What the models favor in a nanobody against a bacterial nucleotidyltransferase

The starting design is a 124-residue nanobody (VHH) that sits mainly against loops of a bacterial nucleotidyltransferase, using CDR2, CDR3 and part of its framework. All structures here are modeled, so every effect on binding is a prediction rather than a measurement.

Target sequence: MAARIPVDRARIAEFCRRHHIRRLALFGSVLRDDFRPDSDVDVLVEFEPGRTPGLAFFSMQDELSELLGRRVDLNTPGDLSRYFRDEVLREAENQYVAA

Starting nanobody: QVQLQQSGGGLVQAGGSLRLSCAASGRTFSDYAIGWFRQAPGKEREFVGGILIKYSITTYADSVRGRFTISRDDAKATVYLQMNSLKPEDTAVYYCATSPNSGRRGDNEDEFIWGQGTQVTVSS

Here is the predicted structure of the unmutated complex.
Amino acid sequence: MAARIPVDRARIAEFCRRHHIRRLALFGSVLRDDFRPDSDVDVLVEFEPGRTPGLAFFSMQDELSELLGRRVDLNTPGDLSRYFRDEVLREAENQYVAA
Amino acid sequence: QVQLQQSGGGLVQAGGSLRLSCAASGRTFSDYAIGWFRQAPGKEREFVGGILIKYSITTYADSVRGRFTISRDDAKATVYLQMNSLKPEDTAVYYCATSPNSGRRGDNEDEFIWGQGTQVTVSS
């Protein structure tokens, strides 16, 4: 499944390195045929151990929204309902994974 | 205000099938995350399965995977639990529930909005 929006992988990688993100992935409607022009982009991020941000998380969401040209709904695995977490993690498509 | 109205249920022989319905109102249907739970007498309520409507993501407890299927009818704002290959151990009161938040994040059951419950009885 491919993202229904353009994704600049170099800019995403720079963003992830600067913010200590080891994995950034897309999930939800952005990966499917029912993605609409007004849809938010659901993004999953996993941080390097010990590097989880505090309030900076909200500014990351805004920064990533500007980078992707759409409103981003930024999530960590812990933000996801335990009932749906495994399915969301399985369906998410990586845009960046740290080496 | 969010409300969940259940229907379906009843008595069925082992190996049989039933379909439960959960009609949702008071919020845009695509915003719902609907969970199905069940509680046998003297037991804790347990998660059976659920759906994130917006994303069409379904999940199931291991005990029902492959036998139960969740589907939806957007025109009726209704989620269904199709229960096949029923066993006596599936006997319980079944509840649908939703989080008051936008669904994918809320998992505090004390804050859920619950349907009224539907008895399912599976005889040997």
């Amino acid at each position: 499944m491919a993202a229904r929006i353009p994704v600049d992988r170099a800019r995403i990688a720079e963003f992830c390195r600067r913010h200590h993100i080891r994995r950034l992935a897309l999930f939800g409607s952005v990966l499917r045929d029912d993605f609409r022009p007004d849809s938010d982009v659901d993004v999953l991020v996993e941080f390097e151990p010990g590097r989880t941000p505090g309030l900076a998380f909200f500014s990351m969401q805004d920064e990533l929204s500007e980078l992707l040209g759409r409103r981003v709904d930024l999530n960590t695995p812990g933000d996801l309902s335990r009932y749906f977490r495994d399915e969301v993690l399985r369906e998410a498509e990586n845009q960046y994974v740290a080496a | 205000q969010v409300q969940l109205q259940q229907s379906g249920g009843g008595l069925v022989q082992a190996g049989g099938s039933l379909r439960l319905s959960c009609a949702a109102s008071g919020r845009t249907f695509s915003d719902y995350a609907i969970g199905w739970f069940r509680q046998a007498p003297g037991k804790e309520r347990e998660f059976v399965g659920g759906i994130l409507i917006k994303y069409s993501i379904t999940t199931y407890a291991d005990s029902v995977r492959g036998r139960f299927t969740i589907s939806r009818d957007d025109a009726k704002a209704t989620v269904y639990l199709q229960m096949n290959s029923l066993k006596p151990e599936d006997t319980a009161v079944y509840y649908c529930a939703t989080s008051p938040n936008s669904g994918r994040r809320g998992d505090n059951e004390d804050e859920f909005i619950w349907g009224q419950g539907t008895q399912v009885t599976v005889s040997s």

Numbering runs sequentially along each chain, not by an antibody scheme. Residues belong to the nanobody unless labeled as the target's.

Framework Phe37 and Phe47 rest against target Tyr83, while CDR2's Leu52 and Thr59 meet target Phe84. Tyr55 lies against target Phe27, Gly28 and Asp42. In CDR3, Arg104 and Arg105 form salt bridges with target Asp73, and Asp107 and Glu109 pair with target Arg82. This design is the first baseline, and any variant that improves on the baseline replaces it.

1. Leu52Ile/Arg104Lys/Arg105Phe is predicted to boost binding and becomes the baseline. Ile52 keeps leucine's contact with target Phe84. Lys104 retains the bonds to target Asp73 and Asn75 but gives up arginine's wider contacts, including the salt bridge to target Asp42. Phe105 leaves the acidic patch for target Tyr83 and Phe84, and Lys54 gains a salt bridge to target Asp73. The new aromatic packing plausibly helps, though no single substitution can be credited.

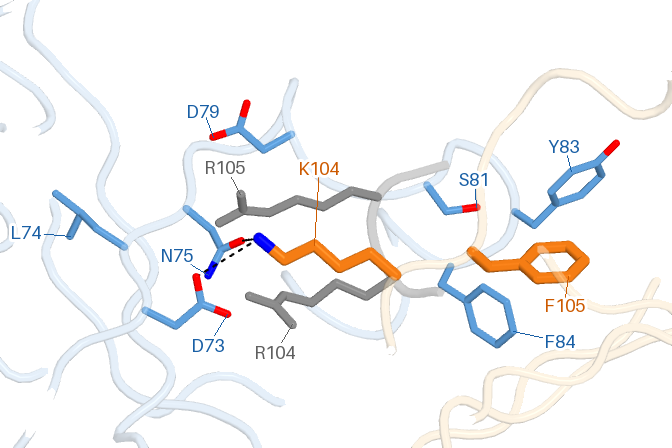
Arg104Lys and Arg105Phe near target Asp73, Asn75, Tyr83 and Phe84, with old side chains in gray, new ones in orange and target residues in blue. Dashes in these pictures mark polar contacts in a single prediction; the text follows the consensus of the predictions, so the two can differ.

2. With Ile51Val/Tyr55Gly/Lys104Asp, predicted affinity is about the same, so the baseline stays. Position 51 only grazes target Phe84 either way. Gly55 exchanges ring contacts with target Phe27 and Asp42 for backbone hydrogen bonds to target Ser29 and Arg32, and Asp104 loses lysine's bonds to target Asp73 and Asn75. Rearrangement may compensate, since Ile57 moves onto target Phe27 and Gly28, and Lys54 switches from target Asp73 to Asp40.

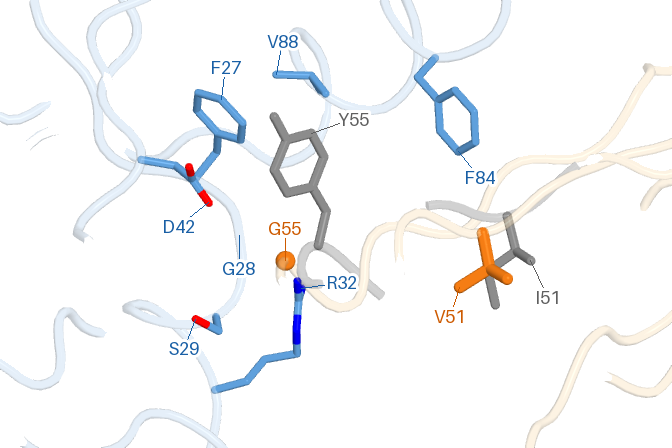
Tyr55Gly and Ile51Val, shown with target Phe27, Ser29, Arg32, Asp42 and Phe84.

3. Tyr55Trp scores above the baseline and is carried forward. Tyrosine touches target Phe27 and Asp42. The larger indole also reaches target Leu80 and Val88 and hydrogen-bonds to target Asp42, while its backbone bonds to target Arg32. Tryptophan seems to suit a site that combines hydrophobic surface with a carboxylate.

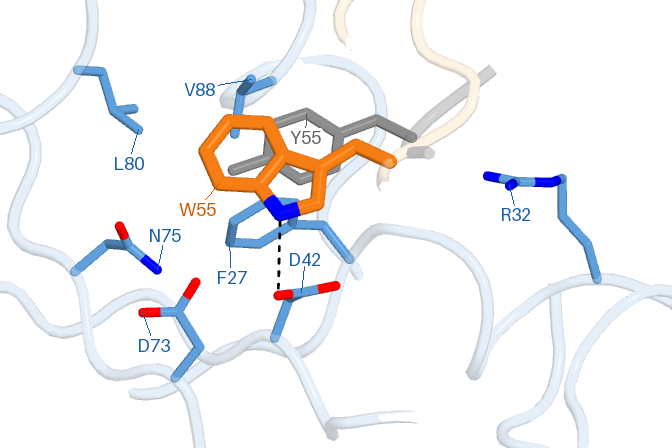
Tyr55Trp among target Phe27, Arg32, Asp42, Leu80 and Val88.

4. Predicted affinity is lower for Trp55His/Ser56Tyr/Thr58Arg, and the baseline holds. His55 preserves the hydrogen bonds but loses contact with target Phe27, Leu80 and Val88. Positions 56 and 58 stay peripheral, near target Arg32 and Glu87 respectively. Both Lys54 and Lys104 lose their salt bridges to target Asp73, so the cost cannot be pinned on histidine.

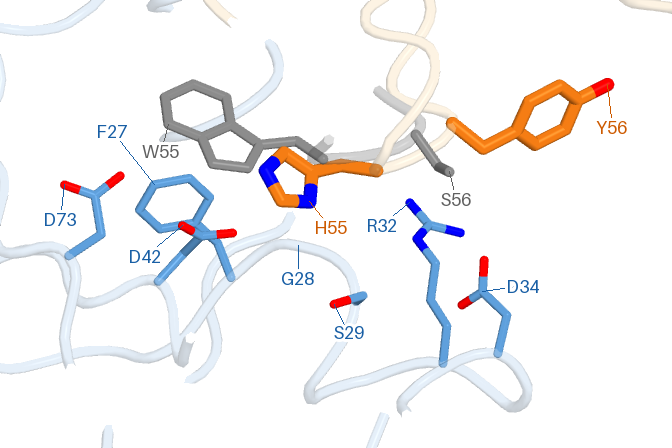
Trp55His and Ser56Tyr beside target Phe27, Arg32, Asp34 and Asp42.

5. Gly50Asp is predicted to diminish binding sharply and is dropped. Gly50 lies just within reach of target Phe84, and with aspartate the complex cannot be modeled reliably. There may be no room for a side chain here, or burying a charge beside the ring may be too costly.

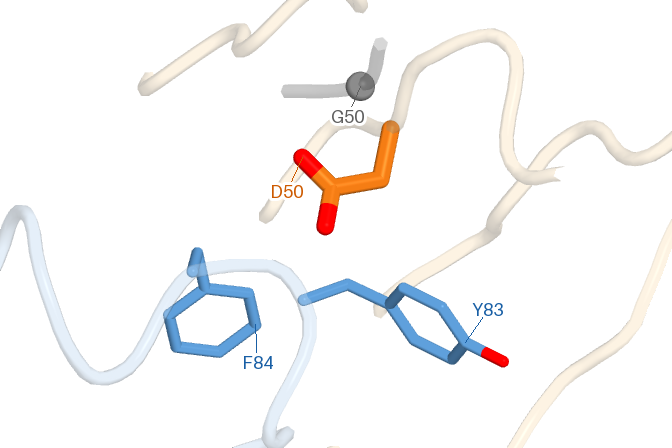
Gly50Asp next to target Tyr83 and Phe84.

6. Trp55Phe scores level with the baseline, which keeps tryptophan. Phenylalanine still meets target Phe27 and Asp42, but misses target Leu80 and Val88 and has no side-chain donor for a hydrogen bond. Glu109 also loses its salt bridge to target Arg82. New salt bridges from Lys54 to target Asp40 and Asp42 may offset these losses.

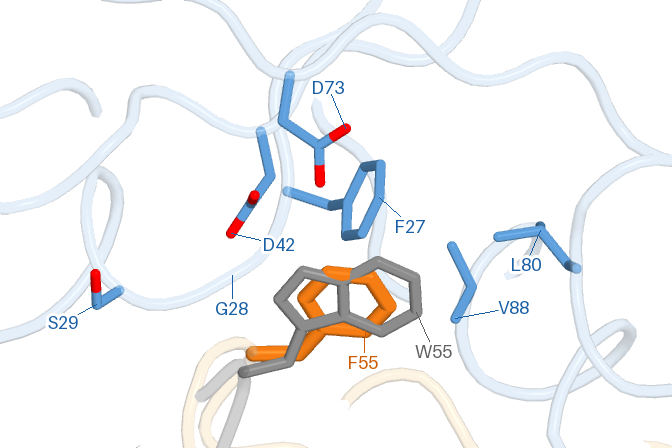
Trp55Phe with target Phe27, Asp42, Leu80 and Val88.

7. Trp55Asn leaves predicted affinity essentially unchanged and is not adopted. Asparagine sheds the indole's packing but keeps the hydrogen bonds to target Arg32 and Asp42. Lys54 picks up target Asp42, Ile57 shifts to target Gly28, and Phe112 meets target Tyr83. A large ring at 55 appears dispensable when other contacts adjust.

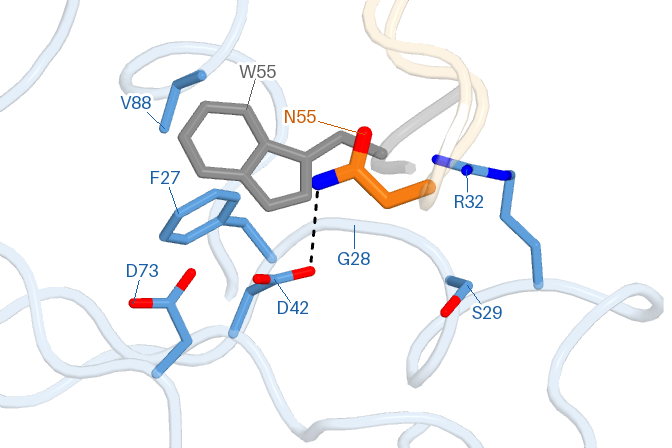
Trp55Asn near target Phe27, Arg32 and Asp42.

8. Gly106Met makes no clear difference to predicted binding, so glycine stays. Gly106 skims target Ser81 and Tyr83, whereas methionine finds no lasting partner, and Asp107 loses a backbone hydrogen bond to target Arg82. The flexible side chain is probably accommodated away from the interface.

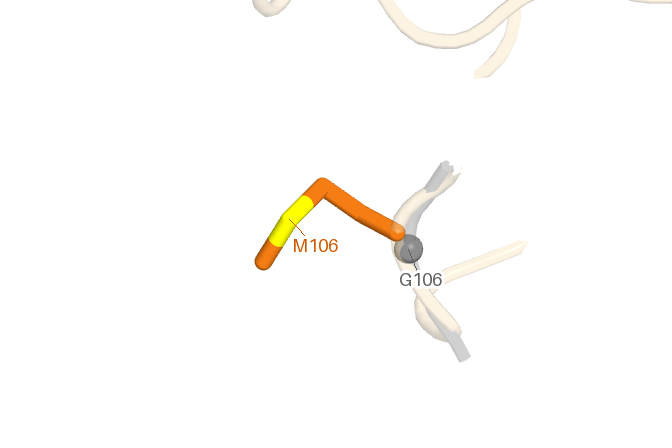
Gly106Met, with no target residue close enough to be drawn.

9. Lys104Arg scores about even with the baseline, and lysine is retained. Both residues form a salt bridge with target Asp73 and a hydrogen bond with target Asn75, so either long cation seems to serve. This also suggests that the same swap in reverse contributed little to variant 1.

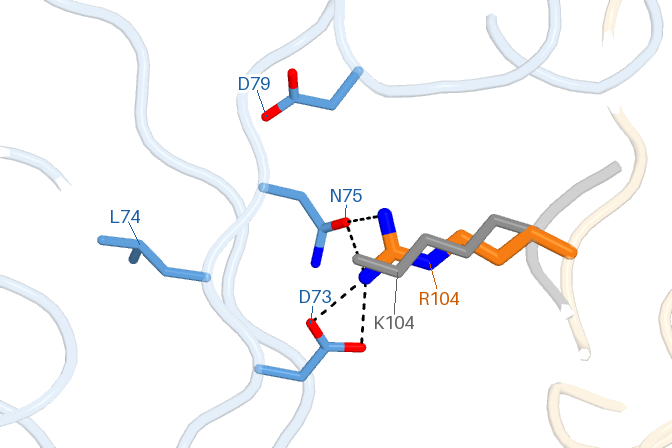
Lys104Arg facing target Asp73 and Asn75.

10. For Ile34Met/Ile52Pro/Lys104Tyr, predicted affinity is far lower, and the variant is discarded. In the baseline, Ile34 has no stable target contact, Ile52 touches target Phe84, and Lys104 pairs with target Asp73. The variant yields no trustworthy docking arrangement. Proline could distort CDR2, methionine could disturb the core, and tyrosine removes a charge, but these effects cannot be separated.

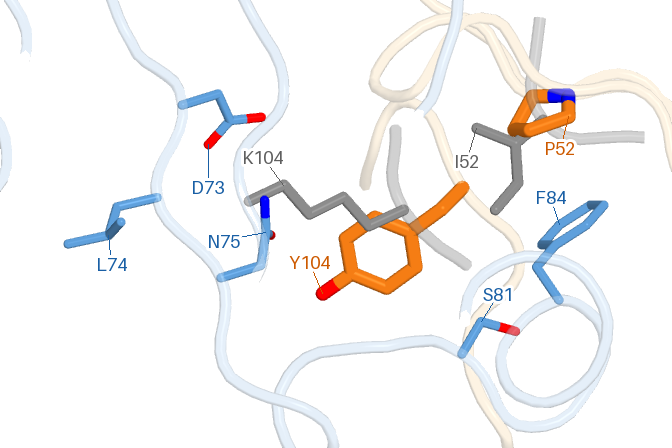
Lys104Tyr and Ile52Pro, shown with target Asp73, Asn75 and Phe84.

11. Gly106Leu scores below the baseline and is set aside. Leucine adds contacts that glycine lacks, touching target Phe84 and bonding through its backbone to target Ser81, while Lys54 gains target Asp42. These contacts do not explain the decline. Since methionine is tolerated, leucine's branched shape may strain the loop.

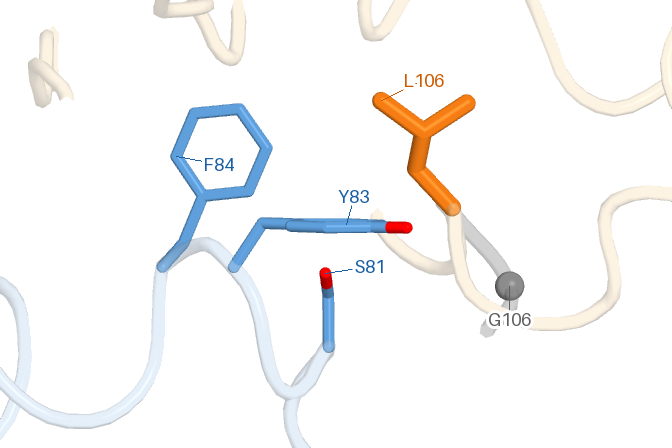
Gly106Leu beside target Ser81, Tyr83 and Phe84.

12. A large fall in predicted affinity follows Ile51Glu/Phe105Trp/Asp107Asn, leaving the baseline in place. Glu51 puts a charge at a normally inward-facing position, still only brushing target Phe84. Trp105 keeps target Phe84 but loses target Tyr83. Asn107 holds on to target Arg82 but lacks aspartate's contacts with target Ser81. Any of these could contribute.

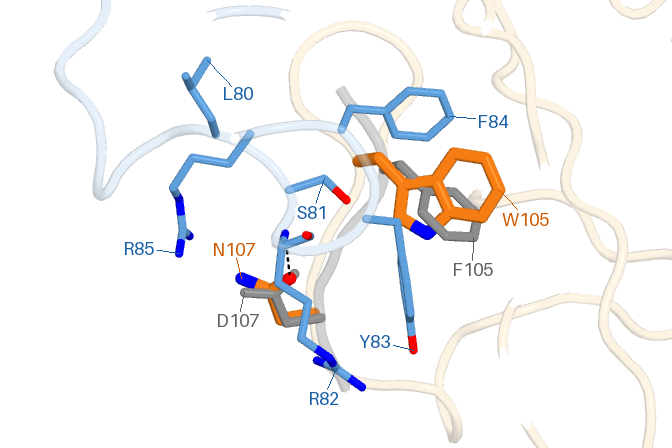
Asp107Asn and Phe105Trp along target Ser81, Arg82, Tyr83 and Phe84.

13. Asp107Ala is predicted to diminish binding, so aspartate remains. Asp107 nestles against target Ser81 and Arg82 and hydrogen-bonds to both, including the arginine's backbone. Alanine keeps no steady contact, which suggests that the carboxylate anchors this stretch of CDR3.

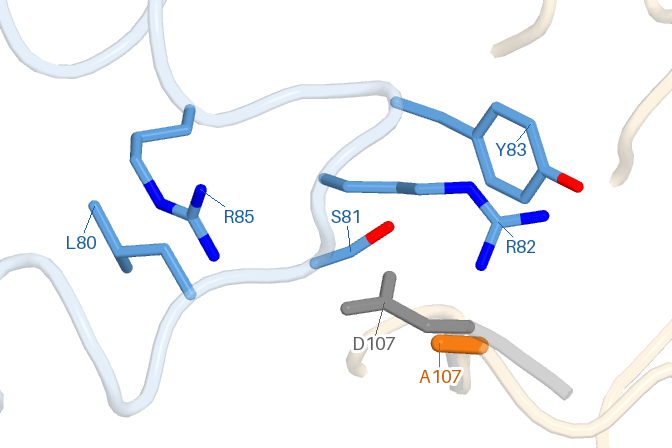
Asp107Ala near target Ser81 and Arg82.

14. Predicted affinity is higher with Gly103Arg, which joins the baseline. Neither glycine nor arginine makes a persistent target contact. Elsewhere, Lys54 gains a salt bridge to target Asp42 and Glu109 loses its own to target Arg82. The contacts offer no clear explanation, though a stiffer loop or long-range attraction to the acidic patch is possible.

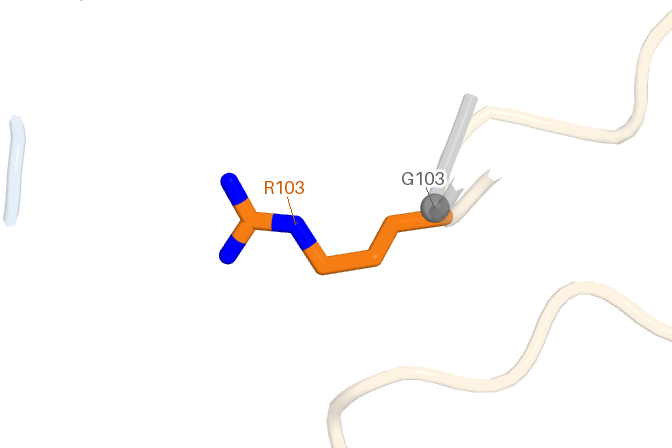
Gly103Arg, with no target residue near enough to appear.

15. Trp55Tyr scores below the new baseline, so tryptophan stays. Tyrosine touches target Phe27, Asp42 and Val88 but loses target Leu80 and the hydrogen bonds to target Arg32 and Asp42. New bonds from its backbone to target Ser29 and from Ser56 to target Asp34 apparently do not compensate. This agrees with variant 3, and since phenylalanine and asparagine are tolerated, size alone is unlikely to be the reason.

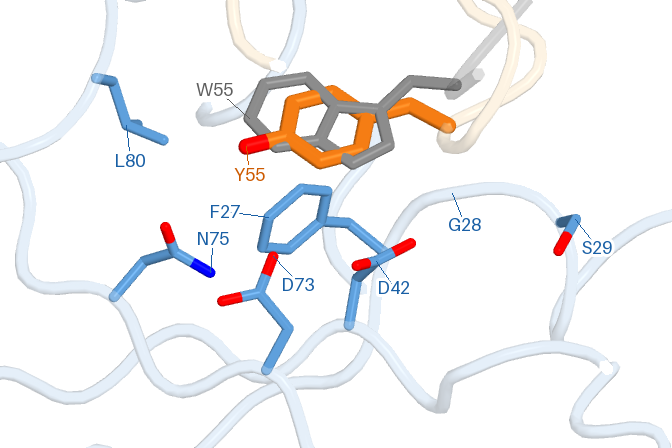
Trp55Tyr among target Phe27, Ser29, Asp42 and Leu80.

16. Glu109Arg lowers predicted affinity and is not kept. Both side chains hydrogen-bond to target Tyr83, but arginine brings a positive charge close to target Arg82. Repulsion is the likely cost, even though Glu109 forms no salt bridge in this baseline.

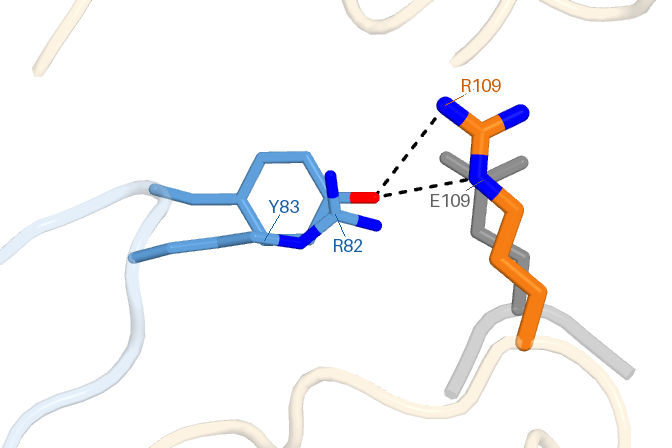
Glu109Arg beside target Arg82 and Tyr83.

17. Asp107Ala, now alongside Arg103, scores far below the baseline and is rejected. Here Asp107 has a salt bridge to target Arg82 as well as its hydrogen bonds, and alanine loses all of these. Glu109 takes over the salt bridge without rescuing the design. The extra interaction at stake may explain the larger drop than in variant 13.

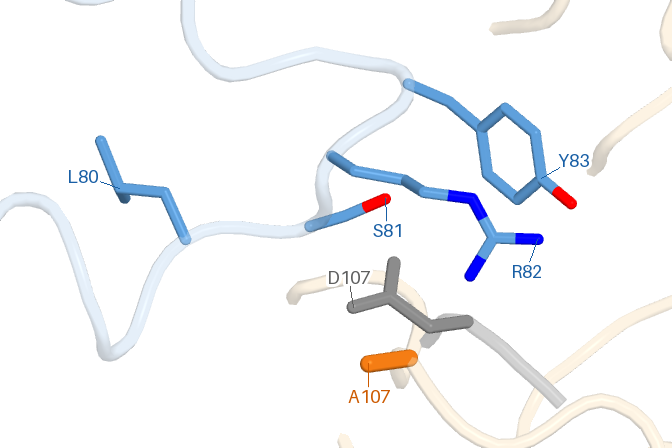
Asp107Ala with target Leu80, Ser81, Arg82 and Tyr83.

The best design overall is variant 14, carrying Leu52Ile/Tyr55Trp/Gly103Arg/Arg104Lys/Arg105Phe. Its predicted affinity is far higher than that of the start, and its interface is modeled with confidence.

Final nanobody: QVQLQQSGGGLVQAGGSLRLSCAASGRTFSDYAIGWFRQAPGKEREFVGGIIIKWSITTYADSVRGRFTISRDDAKATVYLQMNSLKPEDTAVYYCATSPNSRKFGDNEDEFIWGQGTQVTVSS

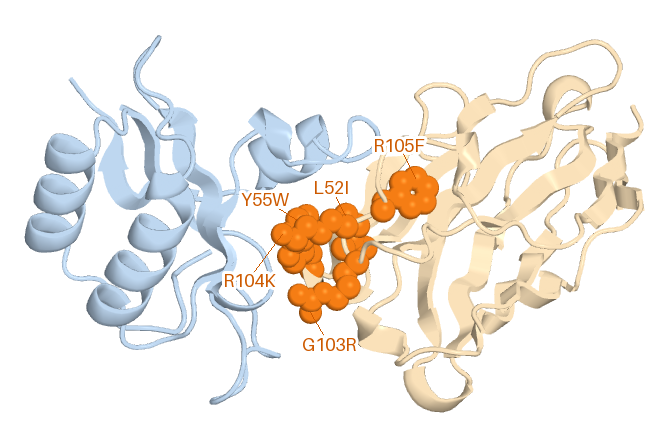
The final complex, with the target in pale blue, the nanobody in pale orange and side chains that differ from the start as orange spheres.

For this target, the predictions favor hydrophobic cover over target Tyr83 and Phe84, supplied by Phe37, Phe47, Ile52 and Phe105. The clearest side-chain preference is aspartate at 107, against target Ser81 and Arg82, with glutamate preferred over arginine nearby at 109. Lys54 and either lysine or arginine at 104 complement the acidic patch at target Asp42 and Asp73, although variant 2 suggests that the charge at 104 can be compensated for. At 55, tryptophan outscores tyrosine, with phenylalanine and asparagine comparable to tryptophan. Arginine at 103 is favored despite having no steady contact.

The predictions argue against aspartate at 50, leucine at 106, alanine at 107 and a positive charge at 109. Proline at 52 and glutamate at 51 also deserve caution, but each appears only in combination with other substitutions.